# A nanobody against a HicB-like antitoxin: grease beside charge

A surface that mixes acidic and hydrophobic side chains asks a binder to cover the greasy parts without burying a charge that has no partner. The site studied here, on a bacterial HicB-like antitoxin domain, poses this problem to a nanobody. All structures and binding changes come from computation, not measurement.

Target sequence: MKTFGRIYRAIVEPDDPKGFVAILPAIPGLVAHGDSEETAVGLLRELLRNRLVQLEGAGQSLPEDNIQIVWDEEDEEAGAKLITVEV

Starting nanobody, numbered sequentially along its chain: QVQLQESGGGLVQAGGSLRLTCALSERDDSINTLGWFRQPPGKEREFVASLNLVAKRAHYTDSVKGRFTISRDNAENTLYLQMNSLKTEDTAVYYCAASEIIGAKKPEEYDYWGQGTQVTVSS

Here is the predicted structure of the unmutated complex.
């Protein structure tokens, strides 16, 4: 399994009507759904790894995780978590 | 560069409703938050509502919760503010704004601003 030695932030939150969604802000549109937080995050990590393999194979630079995020009590009240994923 | 233009302001009696519209000149994938601010007479610009485009969640200042609704028409590239149960204290110039910061709420966190539209609520 290829590793890149990179850490990206992810947002994980309840999905409507059930389950969870995991989102990677650094790559627009990189989103995964699961019936648990762990499942959603695991699928997101695999999508991320696949995207990085594609970018590297195309000779493109890997995206930086530079986007500023303001995190506050409204996010916590929505059940959202700001976490990191390693690849 | 995205340009923002507000419309829909006007004079309305207390208890009435108005819908503000903000047209964005182009789609910009770097924009992560859209917001509405207002400047009451003689006061500084203050936060009203924001729409986090990443998390798909809205945030409102306490004084407008339950009365105002922020929404977006992605196909028309348009931001709205539905204002119900208006009060004289809602009188202000209303501005739409856009930010590259996810979850932005303070004026200094917004990169792009409209010119403003006047809302006047009479008693």
């Amino acid at each position: 399994m290829k590793t890149f030695g990179r850490i990206y932030r992810a947002i994980v939150e309840p999905d409507d009507p059930k389950g969870f969604v995991a989102i990677l802000p650094a790559i627009p549109g990189l989103v995964a759904h699961g019936d648990s937080e762990e499942t959603a995050v695991g699928l997101l990590r695999e999508l991320l790894r696949n995207r990085l393999v594609q970018l590297e194979g195309a000779g493109q630079s890997l995206p930086e995780d530079n986007i500023q995020i303001v995190w506050d009590e409204e996010d916590e009240e929505a059940g959202a978590k700001l976490i990191t994923v390693e690849v | 560069q995205v340009q923002l233009q507000e419309s829909g302001g006007g004079l309305v009696q207390a208890g009435g409703s108005l819908r503000l519209t903000c047209a964005l000149s182009e789609r910009d994938d770097s924009i992560n938050t859209l917001g509405w601010f207002r400047q009451p007479p003689g006061k500084e610009r203050e936060f009203v509502a924001s729409l986090n485009l990443v998390a798909k969640r809205a945030h409102y200042t306490d004084s407008v919760k339950g009365r105002f609704t922020i929404s977006r028409d992605n196909a028309e590239n348009t931001l709205y503010l539905q204002m119900n149960s208006l009060k004289t204290e809602d009188t202000a110039v209303y501005y739409c704004a856009a930010s590259e910061i996810i979850g932005a709420k303070k004026p200094e966190e917004y990169d792009y601003w409209g010119q403003g539209t006047q809302v006047t609520v009479s008693s």

In the starting model, the binder's CDR3 lies along the target loop from Ile67 to Asp72. The binder's Arg57, in CDR2, forms salt bridges with target Glu13 and Asp75, while its His59 and Lys65 engage target Glu74.

## CDR3 and the target loop

Trial 1 makes G103Q, which is predicted to reduce binding greatly. The binder's Gly103 only grazes target Val70, yet with glutamine there, no reliable complex emerges. The position may lack room for a side chain or need a backbone shape that glycine adopts easily.

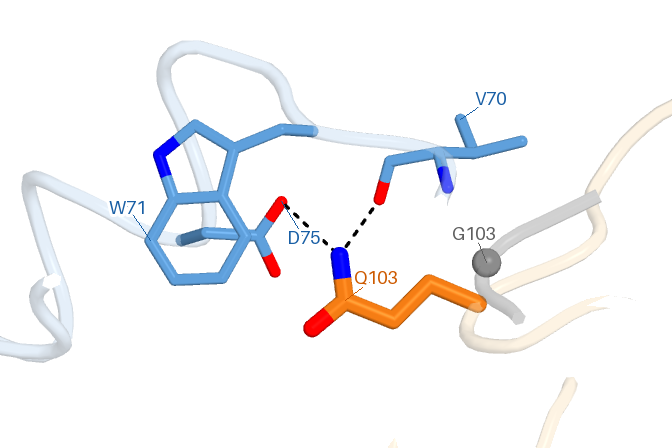
G103Q near target Val70, Trp71 and Asp75, with the old side chain gray, the new one orange and target residues blue. Here and below, any dashes link polar atoms that lie close in one sampled model; the discussion ignores those that don't recur across predictions.

Carrying I101T in trial 2, the binder is expected to attach more firmly. Isoleucine simply rests against target Gln68, whereas threonine keeps that contact and adds a hydrogen bond, plausibly a better match for an amide. The binder's Val54 also reaches target Ile23, and its Lys105 pairs with target Glu74. I101T is carried forward.

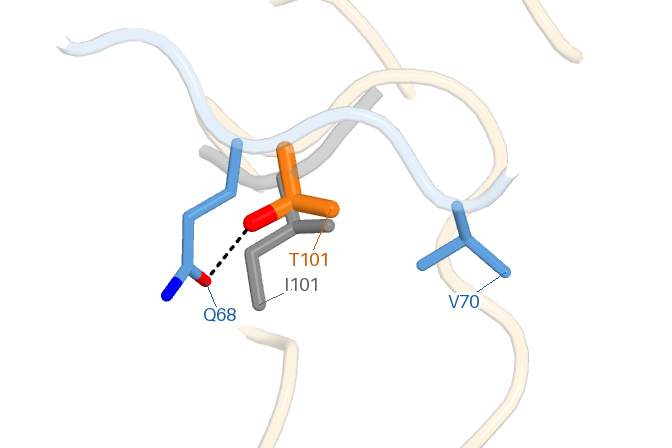
I101T beside target Gln68 and Val70.

Trial 3 tests D29G+T101A, and the verdict is a predicted loss. The binder's Ala101 still touches target Gln68 but has no hydroxyl to bond with it, and Gly29 gives up a faint contact with target Pro28. The missing hydrogen bond is a likely cause, though the edits are not separated.

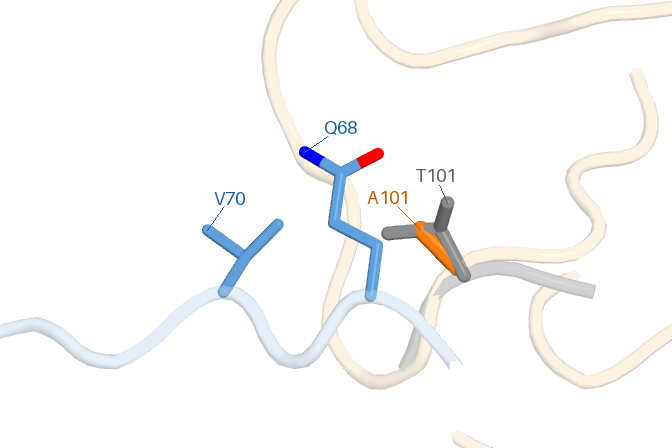
T101A beside target Gln68 and Val70.

In trial 4, R57E+I102V sharply reduces predicted binding. The binder's Glu57 replaces arginine's salt bridges with a negative charge close to target Asp75. Its Val102 keeps the backbone hydrogen bonds to target Gln68 and Val70 and the packing on Pro25 and Ile69, but no longer reaches Ile67. Repulsion and thinner packing may both contribute.

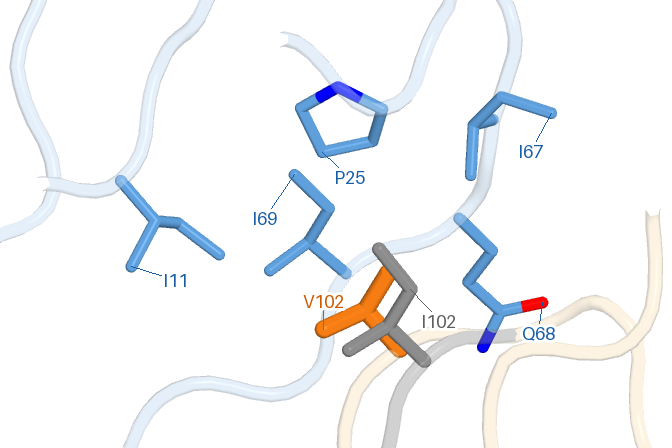
I102V among target Ile11, Pro25, Ile67, Gln68 and Ile69.

With D29K+I102D in trial 5, the binder is expected to hold far less firmly. The model finds no dependable pose. The binder's Asp29 was peripheral, but its Ile102 lay against target Pro25, Ile67 and Ile69, where a carboxylate would probably shed water without finding a partner.

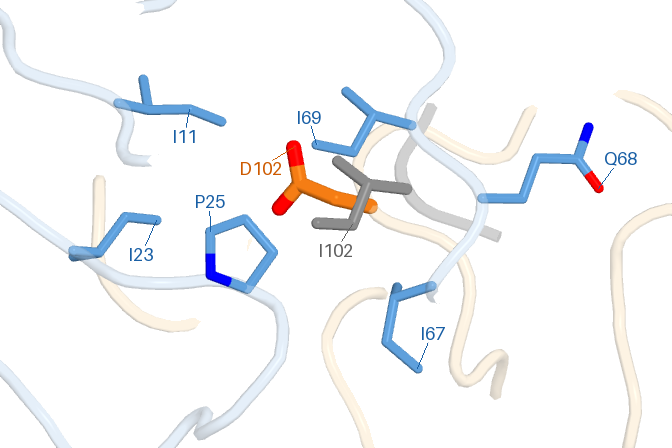
I102D among target Ile11, Ile23, Pro25, Ile67 and Ile69.

For T101I+E108S in trial 6, the computed verdict is a loss. Restoring isoleucine removes the hydrogen bond to target Gln68, along with the binder's Val54 and Lys105 contacts gained in trial 2. Binder position 108 has no lasting target contact either way, so the reversal at 101 is the likelier cause.

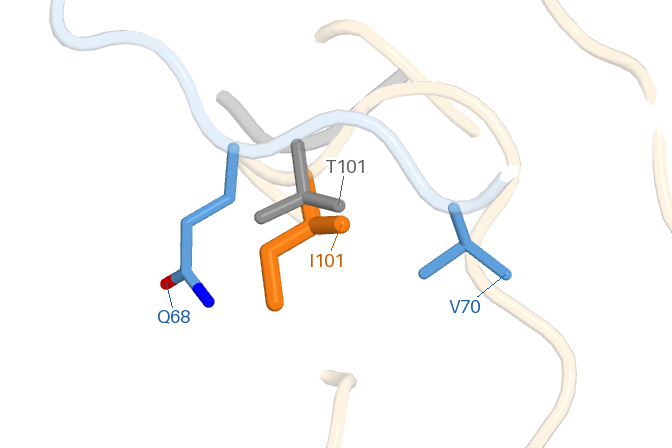
T101I beside target Gln68 and Val70.

## The hydrophobic patch and its rim

Trial 7 introduces D29P+A55L, which is predicted to boost binding. The binder's Pro29 settles against target Pro28, which aspartate only brushed. Its Ala55 scarcely reached target Glu13, but the longer Leu55 packs against Ile11 on a target strand, covering nonpolar surface. Both edits enter the best design so far.

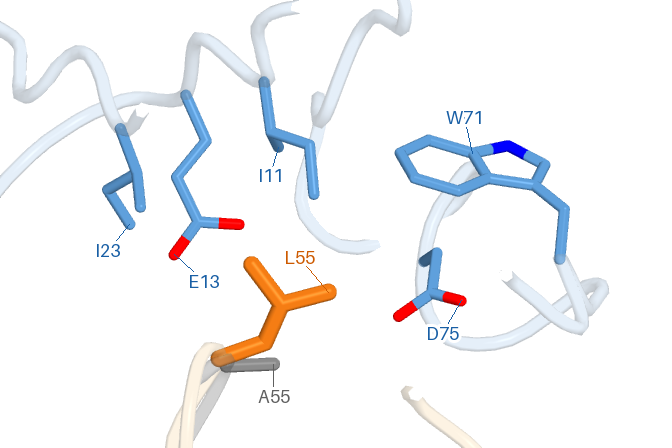
A55L near target Ile11, Glu13, Ile23, Trp71 and Asp75.

Carrying P29D in trial 8, the binder is expected to attach about as firmly as before. Aspartate now lies against target Pro28, as proline does. Since undoing this edit costs little, the previous gain probably comes from the binder's Leu55. Pro29 stays.

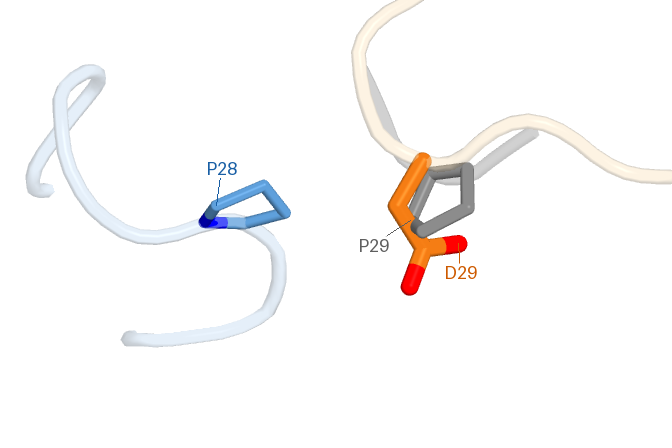
P29D beside target Pro28.

Trial 9 tests E100K+I102W, and the verdict is a predicted gain. The binder's Trp102 keeps the backbone hydrogen bonds and the packing on target Pro25 and Ile69, leaves Ile67, and extends to Ile11, Trp71 and Asp75. The binder's Asn32 now packs on target Pro25 and Pro28 and hydrogen-bonds to the Pro25 backbone.

In exchange, the binder loses the packing of Pro29 on target Pro28, that of Leu55 on target Ile11, and the Thr101 hydrogen bond. Its Lys100, like the glutamate before it, hardly meets the target. The broad indole ring is the natural explanation, although one less negative charge near an acidic target could also help. Both edits are kept.

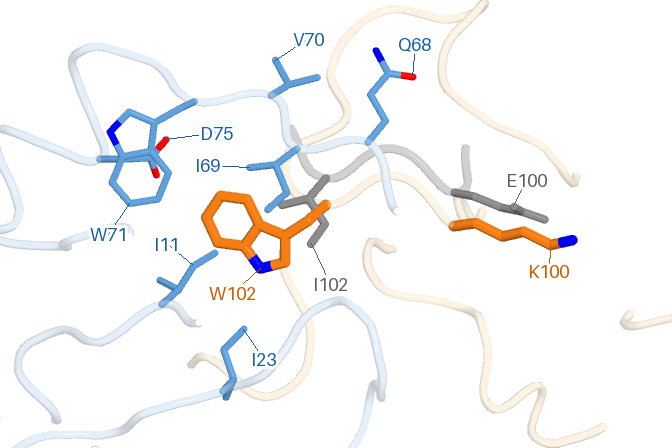
I102W and E100K, with target Ile11, Ile23, Gln68, Ile69, Val70, Trp71 and Asp75.

## The acidic cluster and the proline ledge

In trial 10, I31P+R57M greatly reduces modelled binding. The binder's Met57 lies against target Glu13 and Asp75 but cannot form arginine's salt bridges, which probably leaves those acids poorly compensated. Its Pro31 loses a marginal contact with target Pro28 and may also distort CDR1, since neighboring Asn32 leaves that proline too.

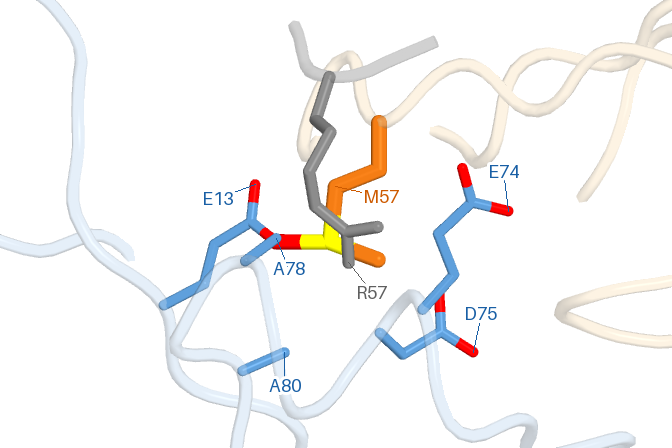
R57M near target Glu13, Glu74, Asp75 and Ala78.

With R57K+K105R in trial 11, the binder is expected to attach much less firmly. Both edits preserve charge, and the binder's Arg105 keeps the salt bridge to target Asp72. Its Lys57, however, pairs with target Glu13 alone, and its Asn32 comes away from the target prolines. Arginine's broad guanidinium group may span neighboring acids in a way that lysine's compact amine cannot.

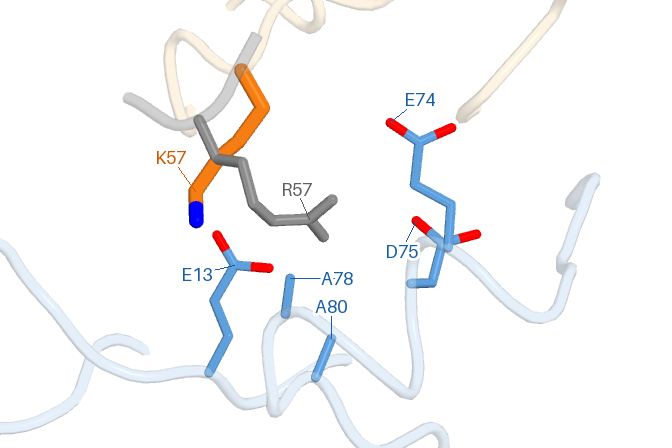
R57K near target Glu13, Glu74, Asp75 and Ala78.

For N32V+T101H in trial 12, the computed verdict is a heavy loss. Valine lacks the amide that the binder's Asn32 offers the target Pro25 backbone, and histidine brings a bulkier ring beside target Gln68. With no trustworthy pose, contacts cannot apportion the blame.

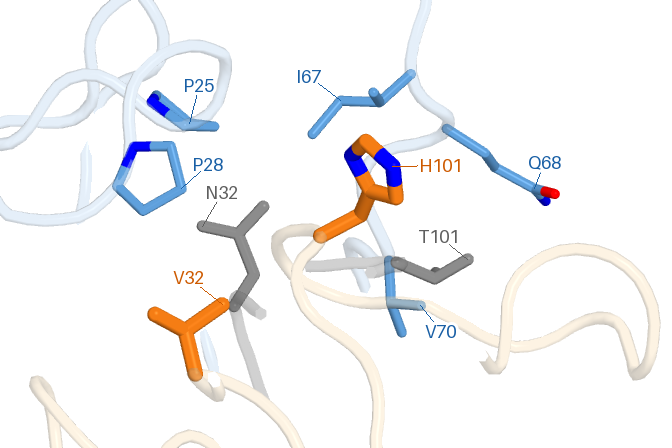
N32V and T101H, with target Pro25, Pro28, Ile67, Gln68 and Val70.

In trial 13, N32L+R57Y is predicted to weaken binding severely. The binder's Leu32 loses the hydrogen bond and only skims target Pro25 and Ile67. Its Tyr57 bonds to the backbone of target Glu74 and touches Ala78, but the salt bridges are gone. Binder Trp102 also loses target Pro25 and Asp75, suggesting a wider shift.

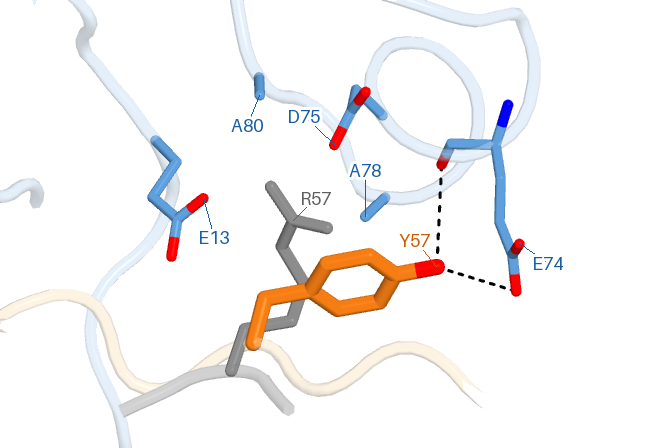
R57Y near target Glu13, Glu74, Asp75 and Ala78.

## The patch and the loop beside it

Carrying I31F+W102M in trial 14, the binder is expected to hold far more weakly. Its Met102 retains the backbone bonds and the packing on target Ile11, Pro25 and Ile69, but misses Trp71 and Asp75. Binder Phe31 finds no stable contact, and Asn32 disengages. A flexible chain may fill this patch less well than a flat ring, though Phe31 could itself disturb CDR1.

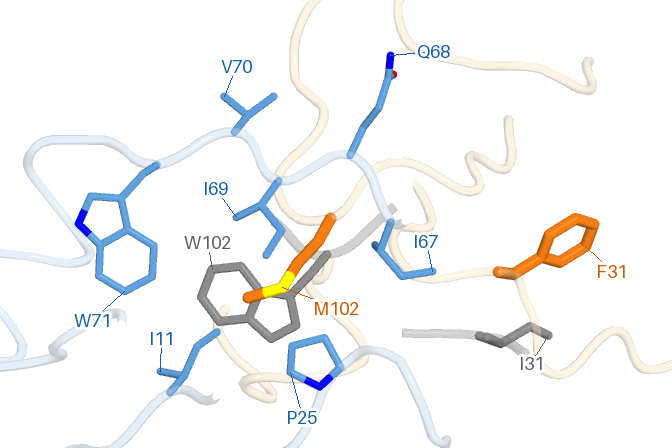
W102M and I31F, with target Ile11, Pro25, Ile67, Ile69 and Trp71.

Trial 15 tests G103W, and the verdict is a large predicted loss. Where the binder's glycine passes lightly by target Val70, tryptophan yields no credible pose. As with glutamine, crowding or backbone strain is a reasonable inference.

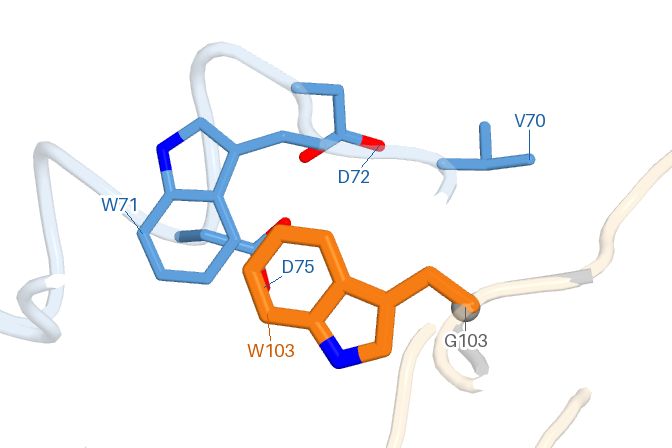
G103W laid onto the earlier design's pose, near target Val70, Trp71, Asp72 and Asp75.

In trial 16, K56Q+G103Q sharply lowers predicted binding. Again no convincing complex forms. The binder's Lys56 had made a salt bridge with target Asp15 and a hydrogen bond to the Asp16 backbone. Glutamine cannot replace that charge, but G103Q alone had the same effect earlier, so the value of Lys56 remains unresolved.

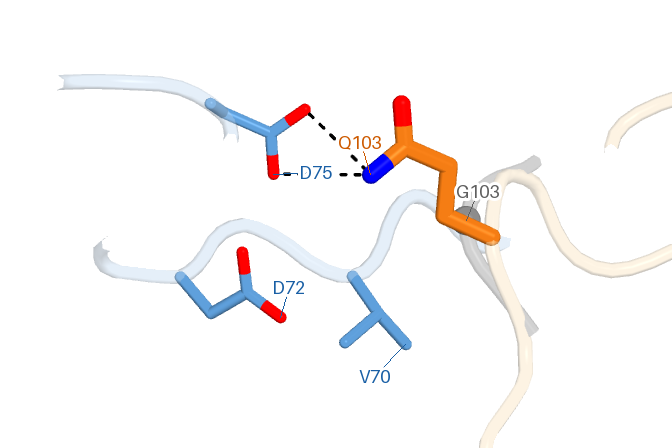
G103Q near target Val70, Asp72 and Asp75.

## Polar contacts of CDR2 and CDR1

With R57H in trial 17, the binder is expected to attach less firmly. Histidine hydrogen-bonds to target Glu13 and Asp75 and packs against Ala78, while the binder's Lys56 and His59 gain contacts. Histidine is mostly uncharged at neutral pH, so this isolated edit suggests that hydrogen bonds do not fully replace arginine's salt bridges.

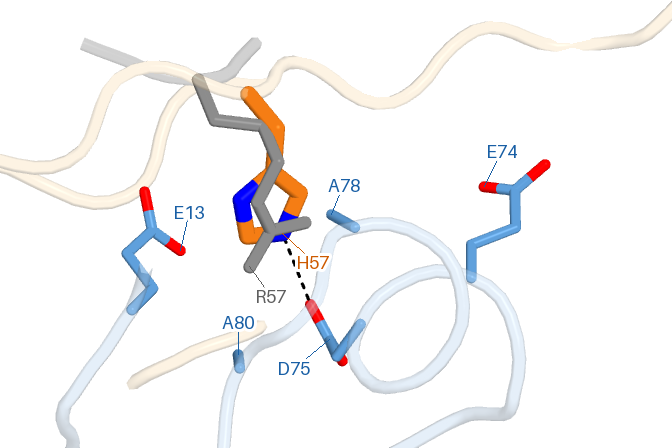
R57H near target Glu13, Glu74, Asp75 and Ala78.

For N32V alone in trial 18, the computed verdict is a large loss. Valine trades the hydrogen bond and the packing on target Pro25 and Pro28 for contact with Ile67, and the binder's Trp102 slips from target Trp71 and Asp75. Asparagine appears both to satisfy a backbone polar group and to help seat the tryptophan.

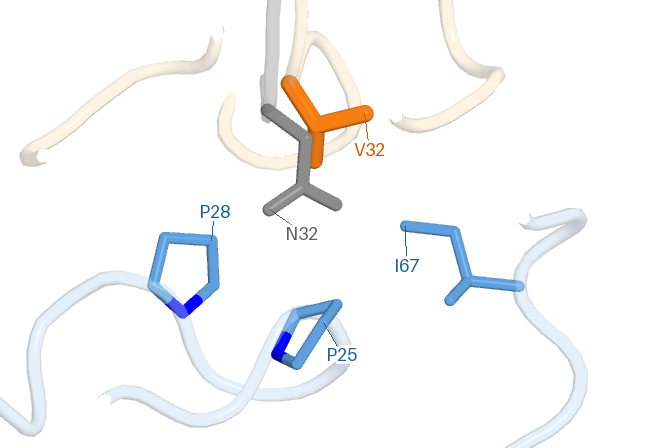
N32V near target Pro25, Pro28 and Ile67.

## The whole interface

The best design overall comes from trial 9 and carries D29P+A55L+E100K+I101T+I102W. It is predicted to bind far better than the start, with a confidently modelled interface.

Final sequence: QVQLQESGGGLVQAGGSLRLTCALSERDPSINTLGWFRQPPGKEREFVASLNLVLKRAHYTDSVKGRFTISRDNAENTLYLQMNSLKTEDTAVYYCAASKTWGAKKPEEYDYWGQGTQVTVSS

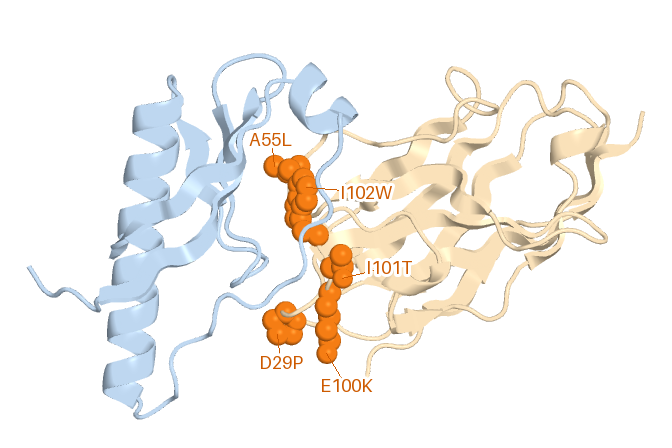
The final complex, with the target pale blue, the binder pale orange and side chains that differ from the start as orange spheres.

The predictions favor a large aromatic side chain at binder position 102, covering target Ile11, Pro25, Ile69 and Trp71 while its backbone bonds to target Gln68 and Val70. They also favor leucine at 55, which finally rests on target Glu13, Val21 and Ile23. Around this core, the preferred binder residues are Arg57 between target Glu13 and Asp75, Asn32 at the target Pro25 backbone, and Thr101 beside target Gln68, although the threonine's hydrogen bond is absent from the final model. The binder's Lys56, Lys65 and Lys105 meet target Asp15, Glu74 and Asp72, but their individual worth is untested.

Binder position 29 appears fairly tolerant. The predictions argue against replacing Gly103 with a bulky residue, putting a nonpolar side chain at 32 or giving up arginine at 57, and, from combined edits only, against a smaller or acidic residue at 102.